Researcher: The surface this nanobody covers on the bacterial ThiamineS protein spans neighbouring strands and the loops around them. These are the starting sequences.

Target: MDVLIPTPLHSYTGSPRVQAHGETLSGLLDDLDRQFPGIRFRIVDEQNRMRPNMRCFVNNAAVFDLGLPLKESDEVVIVQALSGG

Nanobody: QVQLVESGGGLVQAGDSLTLSCAASGRGVSEFQFGWFRQHPGKEREFVASIAFKNGRMYYADSVKGRFTISRDDVKNMVYLQMNSLKPEDTAVYYCAALGLFEEGDGLYFDEYWGQGTQVTVSS

Folding the sequences together gives this model.
Amino acid sequence: MDVLIPTPLHSYTGSPRVQAHGETLSGLLDDLDRQFPGIRFRIVDEQNRMRPNMRCFVNNAAVFDLGLPLKESDEVVIVQALSGG
Amino acid sequence: QVQLVESGGGLVQAGDSLTLSCAASGRGVSEFQFGWFRQHPGKEREFVASIAFKNGRMYYADSVKGRFTISRDDVKNMVYLQMNSLKPEDTAVYYCAALGLFEEGDGLYFDEYWGQGTQVTVSS
């Protein structure tokens, strides 16, 4: 599935869009980390909580449950906080 | 800038129902996804429920599925949490939240607003 990567993490991916796979959001983040070591820790902490400056949207809905089931047709967007707001 | 005000909290008995309300106002408030979060004493804030703006999809934490219902009234800019079959473990401060996804330059960002919270206490 397509994953949109926020600008601060382009140092890991080299691209704003990457392909990743997972049966859940947590599995998707594990696949991203396999491809781009260290990227998962920038998005979630050791307790699998979203970092305060990061959110994940699946099909335009913010998702806080990393166990959310995913389909290959889903669009995943990882975003950073809007500065100054 | 979005402002959120929660109301409807209180002290109830186990098994009771309670409806929380969140009044939303501000620029672009109709474009935001809304959610309810709660914070138990001494713990971090946890997700309860959310409702997406565009597709109306509702998401619930497993601990409240089948008991809680989120809804929104876009004309009045109100978000509701209907809480049924309340348990003592539902005791928490409940927060309304609004999340927006925005383009700026060549990137996507989010912005996030929180209410001050409303206390719900469920006695056994």

Both are numbered sequentially, without an antibody numbering scheme. How do they meet?

Modeller: The structures and binding outcomes here are all computer predictions, not measurements. The binder's CDR3 lies across the target's R55, F57 and V79 to L82. Its CDR1, CDR2 and framework cover the target loop around A61 and F64. Binder E44 and E112 form salt bridges with target R49 and R55, respectively.

Researcher: What happens when the binder carries Q33L/L99M/F110L?

Modeller: That variant is predicted to bind more weakly. Originally, binder Q33 hydrogen-bonds to the backbone of target A62, L99 touches target R55 and F64, and F110 nestles among target N53 to R55, F57 and V79 to A81. The variant cannot be placed reliably, so its contacts are unknown. Losing a polar group or an aromatic ring could matter, but no mutation can be singled out.

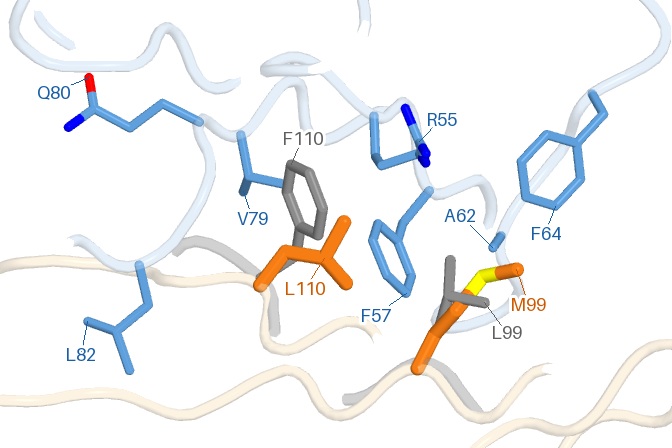
F110L and L99M, overlaid on the earlier pose near target R55, F57, F64 and V79, with old side chains gray, new ones orange and target residues blue. Only one of the repeated predictions is pictured each time, with dashes for its possible hydrogen bonds; the text counts only contacts that most of the models share.

Researcher: And L99I alone, in CDR3?

Modeller: It is expected to help, and becomes the running best. Isoleucine keeps leucine's contacts with target R55 and F64 and adds F57 and A62, although binder A52 loses target A61. Branching closer to the backbone probably fits this largely hydrophobic spot better.

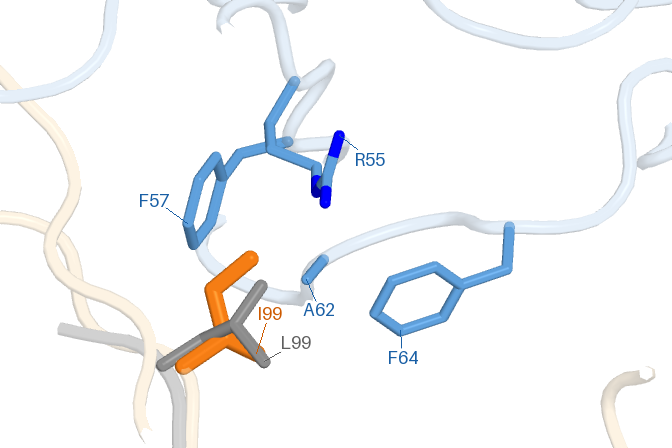
L99I beside target R55, F57, A62 and F64.

Researcher: What about adding F53W/G107E?

Modeller: The pair gives a better predicted binder, and both carry forward. Position 53, in CDR2, has no lasting target contact before or after. In CDR3, G107 had none either, but glutamate hydrogen-bonds to target T7, including its backbone. Binder Q33 also gains a bond to the backbone of target N60, and binder F47 reaches target D65. The T7 bonds are a plausible cause, though this variant doesn't separate the mutations.

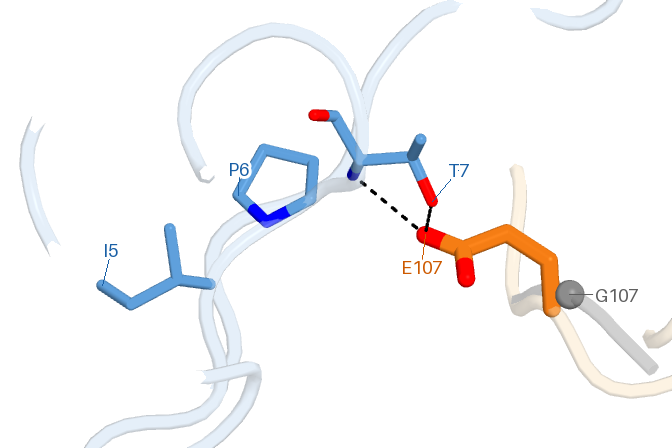
G107E with target I5, P6 and T7.

Researcher: How does R57K/E107G/Y109S fare?

Modeller: It is expected to be a much weaker binder. The CDR2 residue at 57 stays clear of the target either way. Glycine gives up the bonds to target T7, and serine only grazes the stretch where Y109 rested on target Q80 and L82. Binder F110 also loses its backbone bond to target Q80. The cost may be shared among these losses.

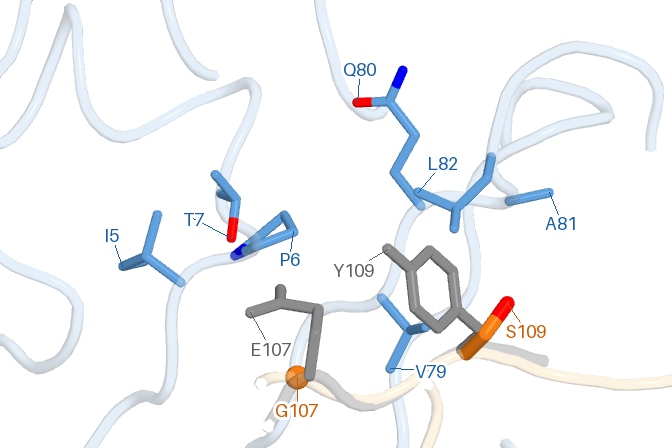
Y109S and E107G near target T7 and V79 to L82.

Researcher: Does L101I, also in CDR3, behave like the swap at 99?

Modeller: No, it is expected to hurt. Both side chains touch target F57 and V79, so the local contacts don't explain it. Elsewhere, binder Q33 loses its bond to target N60 and binder F47 leaves target D65, perhaps reflecting a small shift in the pose.

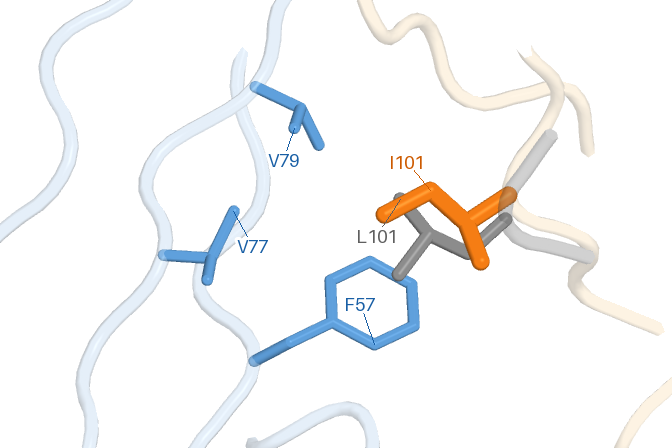
L101I against target F57, V77 and V79.

Researcher: Suppose it comes as L101I/E103R/L108P?

Modeller: That is a poorer predicted binder than the running best. Binder I101 keeps target F57 and trades V79 for V77. P108 settles against target L4, V77 and V79, which leucine only brushed. However, binder E103, previously out of contact, becomes an arginine near target R17. Repulsion between those positive charges may offset the closer fit.

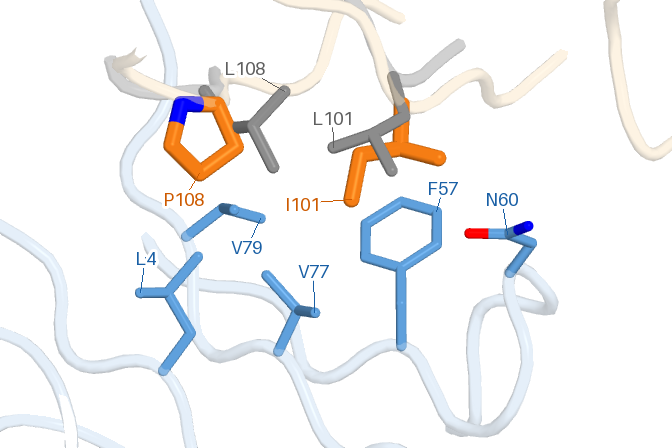
L101I and L108P with target L4, F57, V77 and V79.

Researcher: What does F110Y do?

Modeller: The prediction is far weaker binding. Tyrosine still touches target R55, F57 and V79 to A81, but loses N53 and M54, along with the backbone hydrogen bonds that binder F110 made to target Q80 and L82. The added hydroxyl may not fit, pushing ring and backbone out of position.

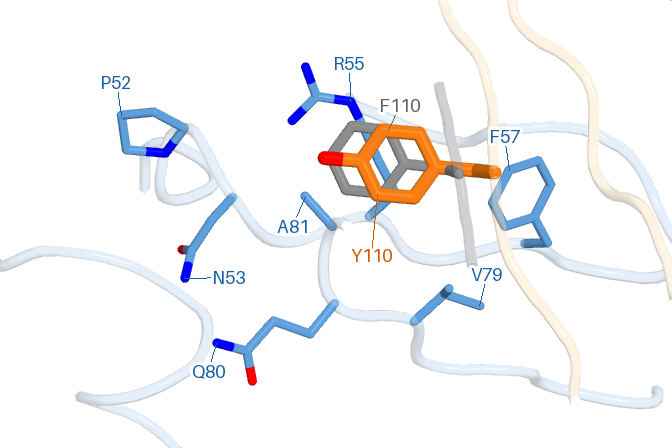
F110Y among target N53, R55, F57 and V79 to A81.

Researcher: And L108V?

Modeller: It is expected to hurt considerably. Valine sits more firmly on target L4 and V79 than leucine did, yet binder Y109 loses target Q80 and binder F47 loses target D65. Valine's backbone preferences might disturb CDR3, so a closer local contact need not benefit the whole interface.

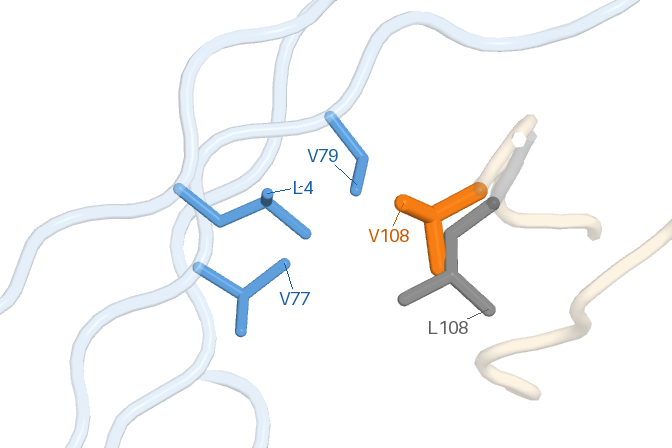
L108V next to target L4, V77 and V79.

Researcher: Where does N55G/L101I/L108P come out?

Modeller: This variant is predicted to bind more tightly and becomes the running best, with all three mutations kept. Binder position 55, in CDR2, touches the target in neither form, but nearby W53 now reaches target A61. Binder I101 retains target F57 and loses V79, while P108 rests on target L4 and V79. Glycine may ease a CDR2 turn, and proline may steady CDR3. The earlier variant with L101I and L108P had E103R and lacked N55G, so either difference could explain the reversal.

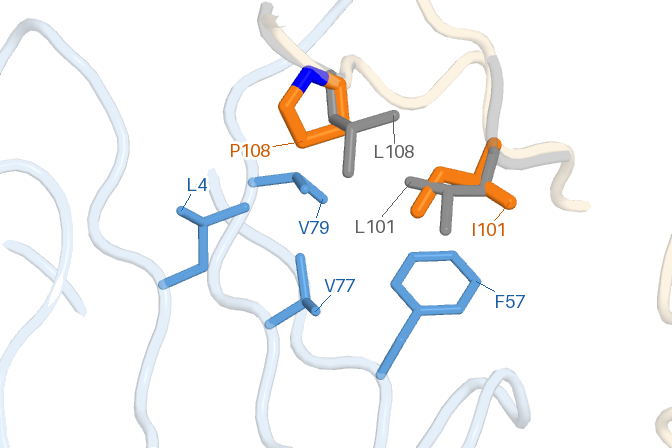
L101I and L108P alongside target L4, F57, V77 and V79.

Researcher: From there, what about E107N?

Modeller: It makes a much poorer predicted binder. Asparagine, shorter and neutral, only skims target T7, where glutamate formed hydrogen bonds. Binder A52 and W53 also leave target A61. As a lone mutation, it supports the idea that glutamate's reach and charge suit this site.

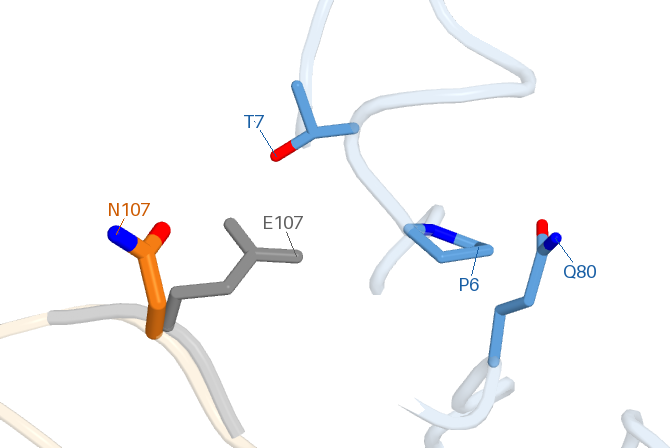
E107N near target P6, T7 and Q80.

Researcher: How about Y109P?

Modeller: Binding is predicted to weaken sharply. Binder Y109 leans on target L82, whereas proline holds no lasting contact. Binder I101 and D106 pick up target N60 and P16, respectively, but the framework loses contacts with target R49 and D65. Proline removes the ring and restricts the backbone, and either could matter.

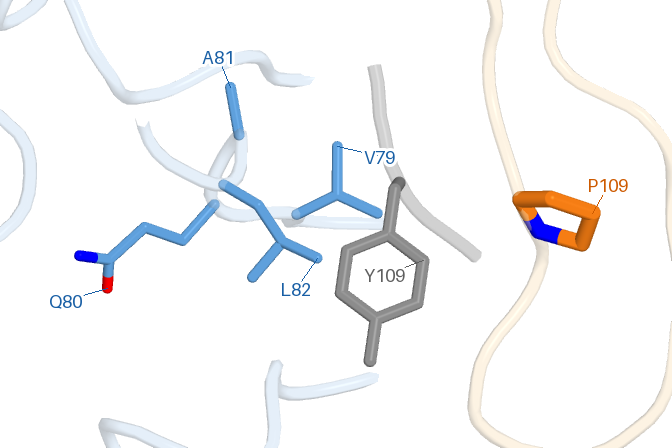
Y109P with target V79 to L82.

Researcher: And Y109S by itself?

Modeller: This too is expected to be a far weaker binder. Serine leaves target L82 and merely brushes V79, while binder A52 and Y59 lose target A61. Since a flexible replacement also fares badly, the missing aromatic bulk is a likely shared cause.

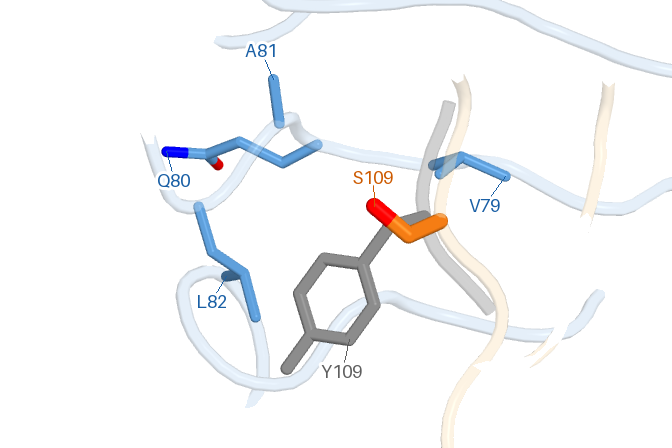
Y109S with target V79 to L82.

Researcher: What comes of A52T/F110Y?

Modeller: The combination is expected to hurt. In CDR2, threonine hardly meets target A61, which alanine sat against. Binder Y110 touches target F57 but gives up N53, M54 and the backbone bonds to Q80 and L82. That resembles the earlier F110Y, leaving threonine's share uncertain.

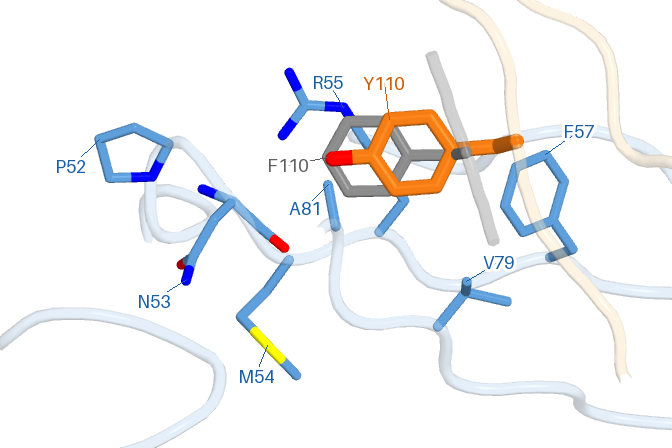
F110Y surrounded by target P52 to R55, F57, V79 and A81.

Researcher: And S50I/R57V/F110D?

Modeller: It is predicted to bind much more weakly. In the running best, binder S50 touches target F64, binder R57 touches target A61, and F110 sits between target R55 and V79. The variant has no dependable placement from which to read contacts. Burying a charged aspartate in place of a phenyl ring is probably costly, but the CDR2 mutations may contribute.

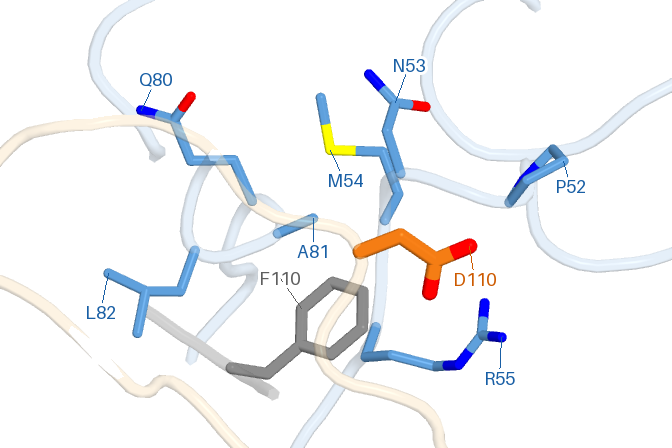
F110D, overlaid on the earlier pose, near target P52 to R55 and Q80 to L82.

Researcher: What is the outcome for A52T/E103R?

Modeller: A far poorer predicted binder. Threonine again loosens the contact with target A61, which binder W53 also loses, and binder I99 leaves target R55. Position 103 has no persistent target contact with either charge, so direct repulsion isn't evident here. Threonine might crowd CDR2, but neither mutation is isolated.

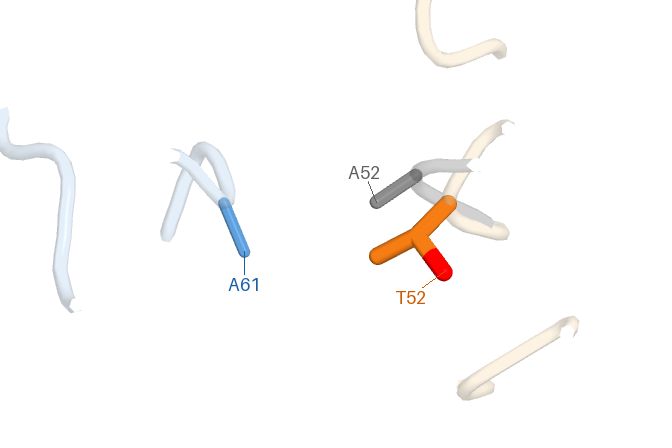
A52T beside target A61.

Researcher: What if the mutations are Y109S/F110Y?

Modeller: Together they are expected to hurt badly. Binder S109 gives up target L82 and only grazes V79, while Y110 loses target N53, M54 and the backbone bonds to Q80 and L82. Each was unfavorable alone, and neither appears to compensate for the other.

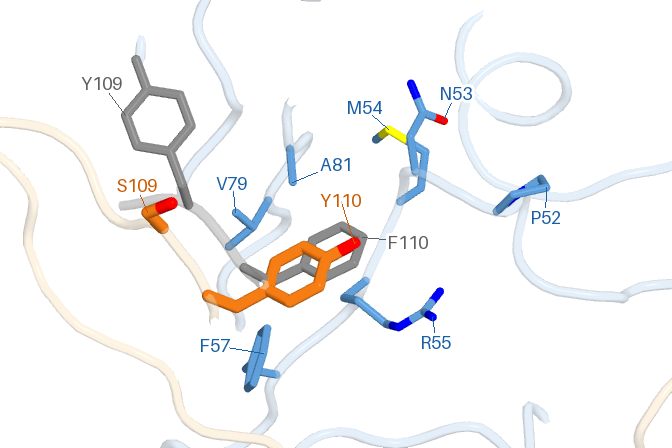
F110Y and Y109S near target N53, R55, F57, V79 and A81.

Researcher: How does M58T/F110Y compare?

Modeller: It is expected to be a weaker binder. Neither methionine nor threonine at 58, in CDR2, stays in touch with the target. Binder Y110 again lacks the backbone bonds, and binder contacts with target R49 and D65 disappear, as does A52's with target A61. Tyrosine is the likelier cause.

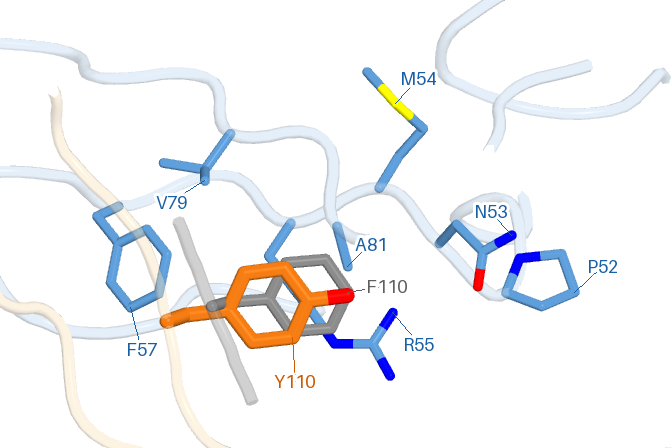
F110Y with target P52 to R55, F57, V79 and A81.

Researcher: And F110Y alone on this running best?

Modeller: It is predicted to bind more weakly, though the drop is smaller than on the earlier background. Tyrosine gains target F57 but loses N53, M54, Q80 and the backbone bonds, and binder Y109 slips off target L82. This recurring pattern suggests the site accommodates the hydroxyl poorly.

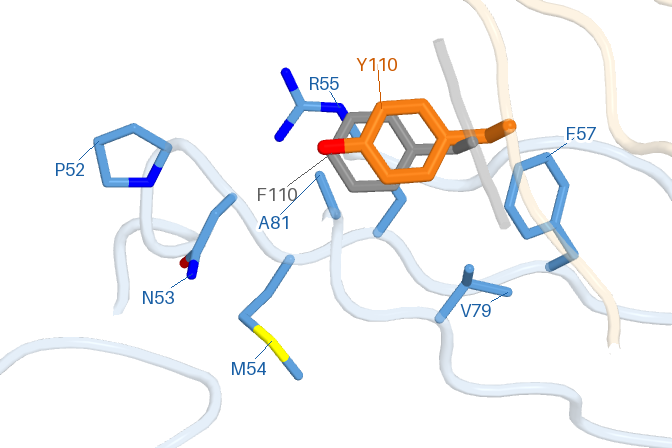
F110Y amid target P52 to R55, F57, V79 and A81.

Researcher: What about S30G, in CDR1?

Modeller: Predicted binding is essentially unchanged, so the running best keeps serine. Neither residue engages the target consistently, which probably explains the tolerance.

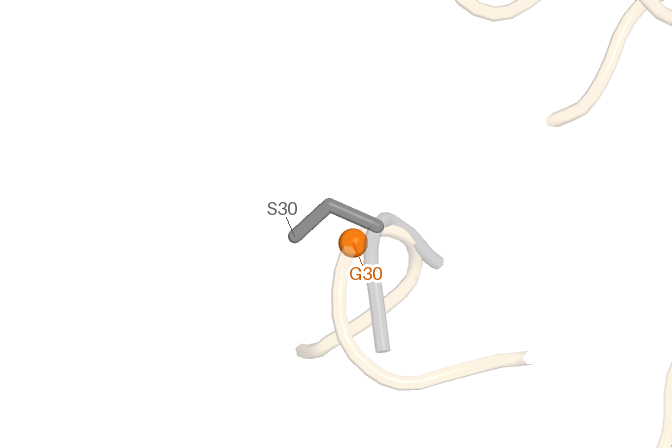
S30G, with no target residue near enough to be drawn.

Researcher: Which design is best overall?

Modeller: The one carrying F53W/N55G/L99I/L101I/G107E/L108P. It is predicted to bind far more tightly than the start, with a confidently modelled interface.

Its sequence is: QVQLVESGGGLVQAGDSLTLSCAASGRGVSEFQFGWFRQHPGKEREFVASIAWKGGRMYYADSVKGRFTISRDDVKNMVYLQMNSLKPEDTAVYYCAAIGIFEEGDEPYFDEYWGQGTQVTVSS

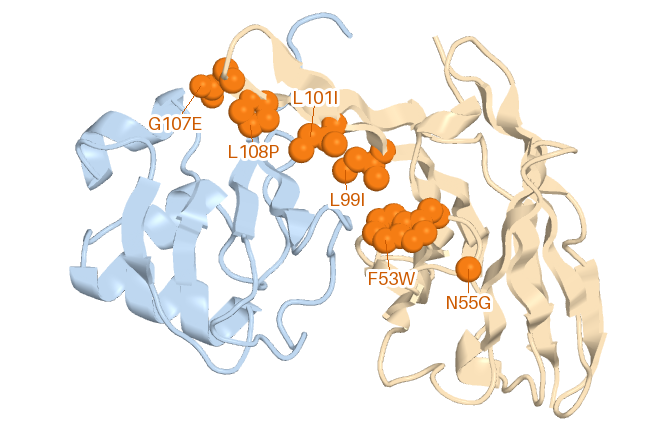
The whole final complex, with the target pale blue, the binder pale orange and side chains that differ from the start as orange spheres.

Researcher: So what does this target want from a binder?

Modeller: The predictions favor a closely fitted CDR3. Phenylalanine at binder 110 sits among target N53 to R55 and V79 to A81, with its backbone bonded to Q80 and L82. Tyrosine at 109 covers target L82, glutamate at 107 hydrogen-bonds to target T7, and isoleucine at 99 fits against target R55, F57, A62 and F64. Binder I101 and P108 add hydrophobic contacts, though they are favored only as a set with G55.

Around that core, the modelled interface keeps binder Q33 bonded to the backbone of target N60 and A62, a small A52 against target A61, framework aromatics on target F64, and binder E112 paired with target R55.

The predictions argue against tyrosine at binder 110, serine or proline at 109, asparagine at 107 and valine at 108. Threonine at 52, arginine at 103, and leucine or aspartate at 110 also look unfavorable, though they appear only alongside other mutations.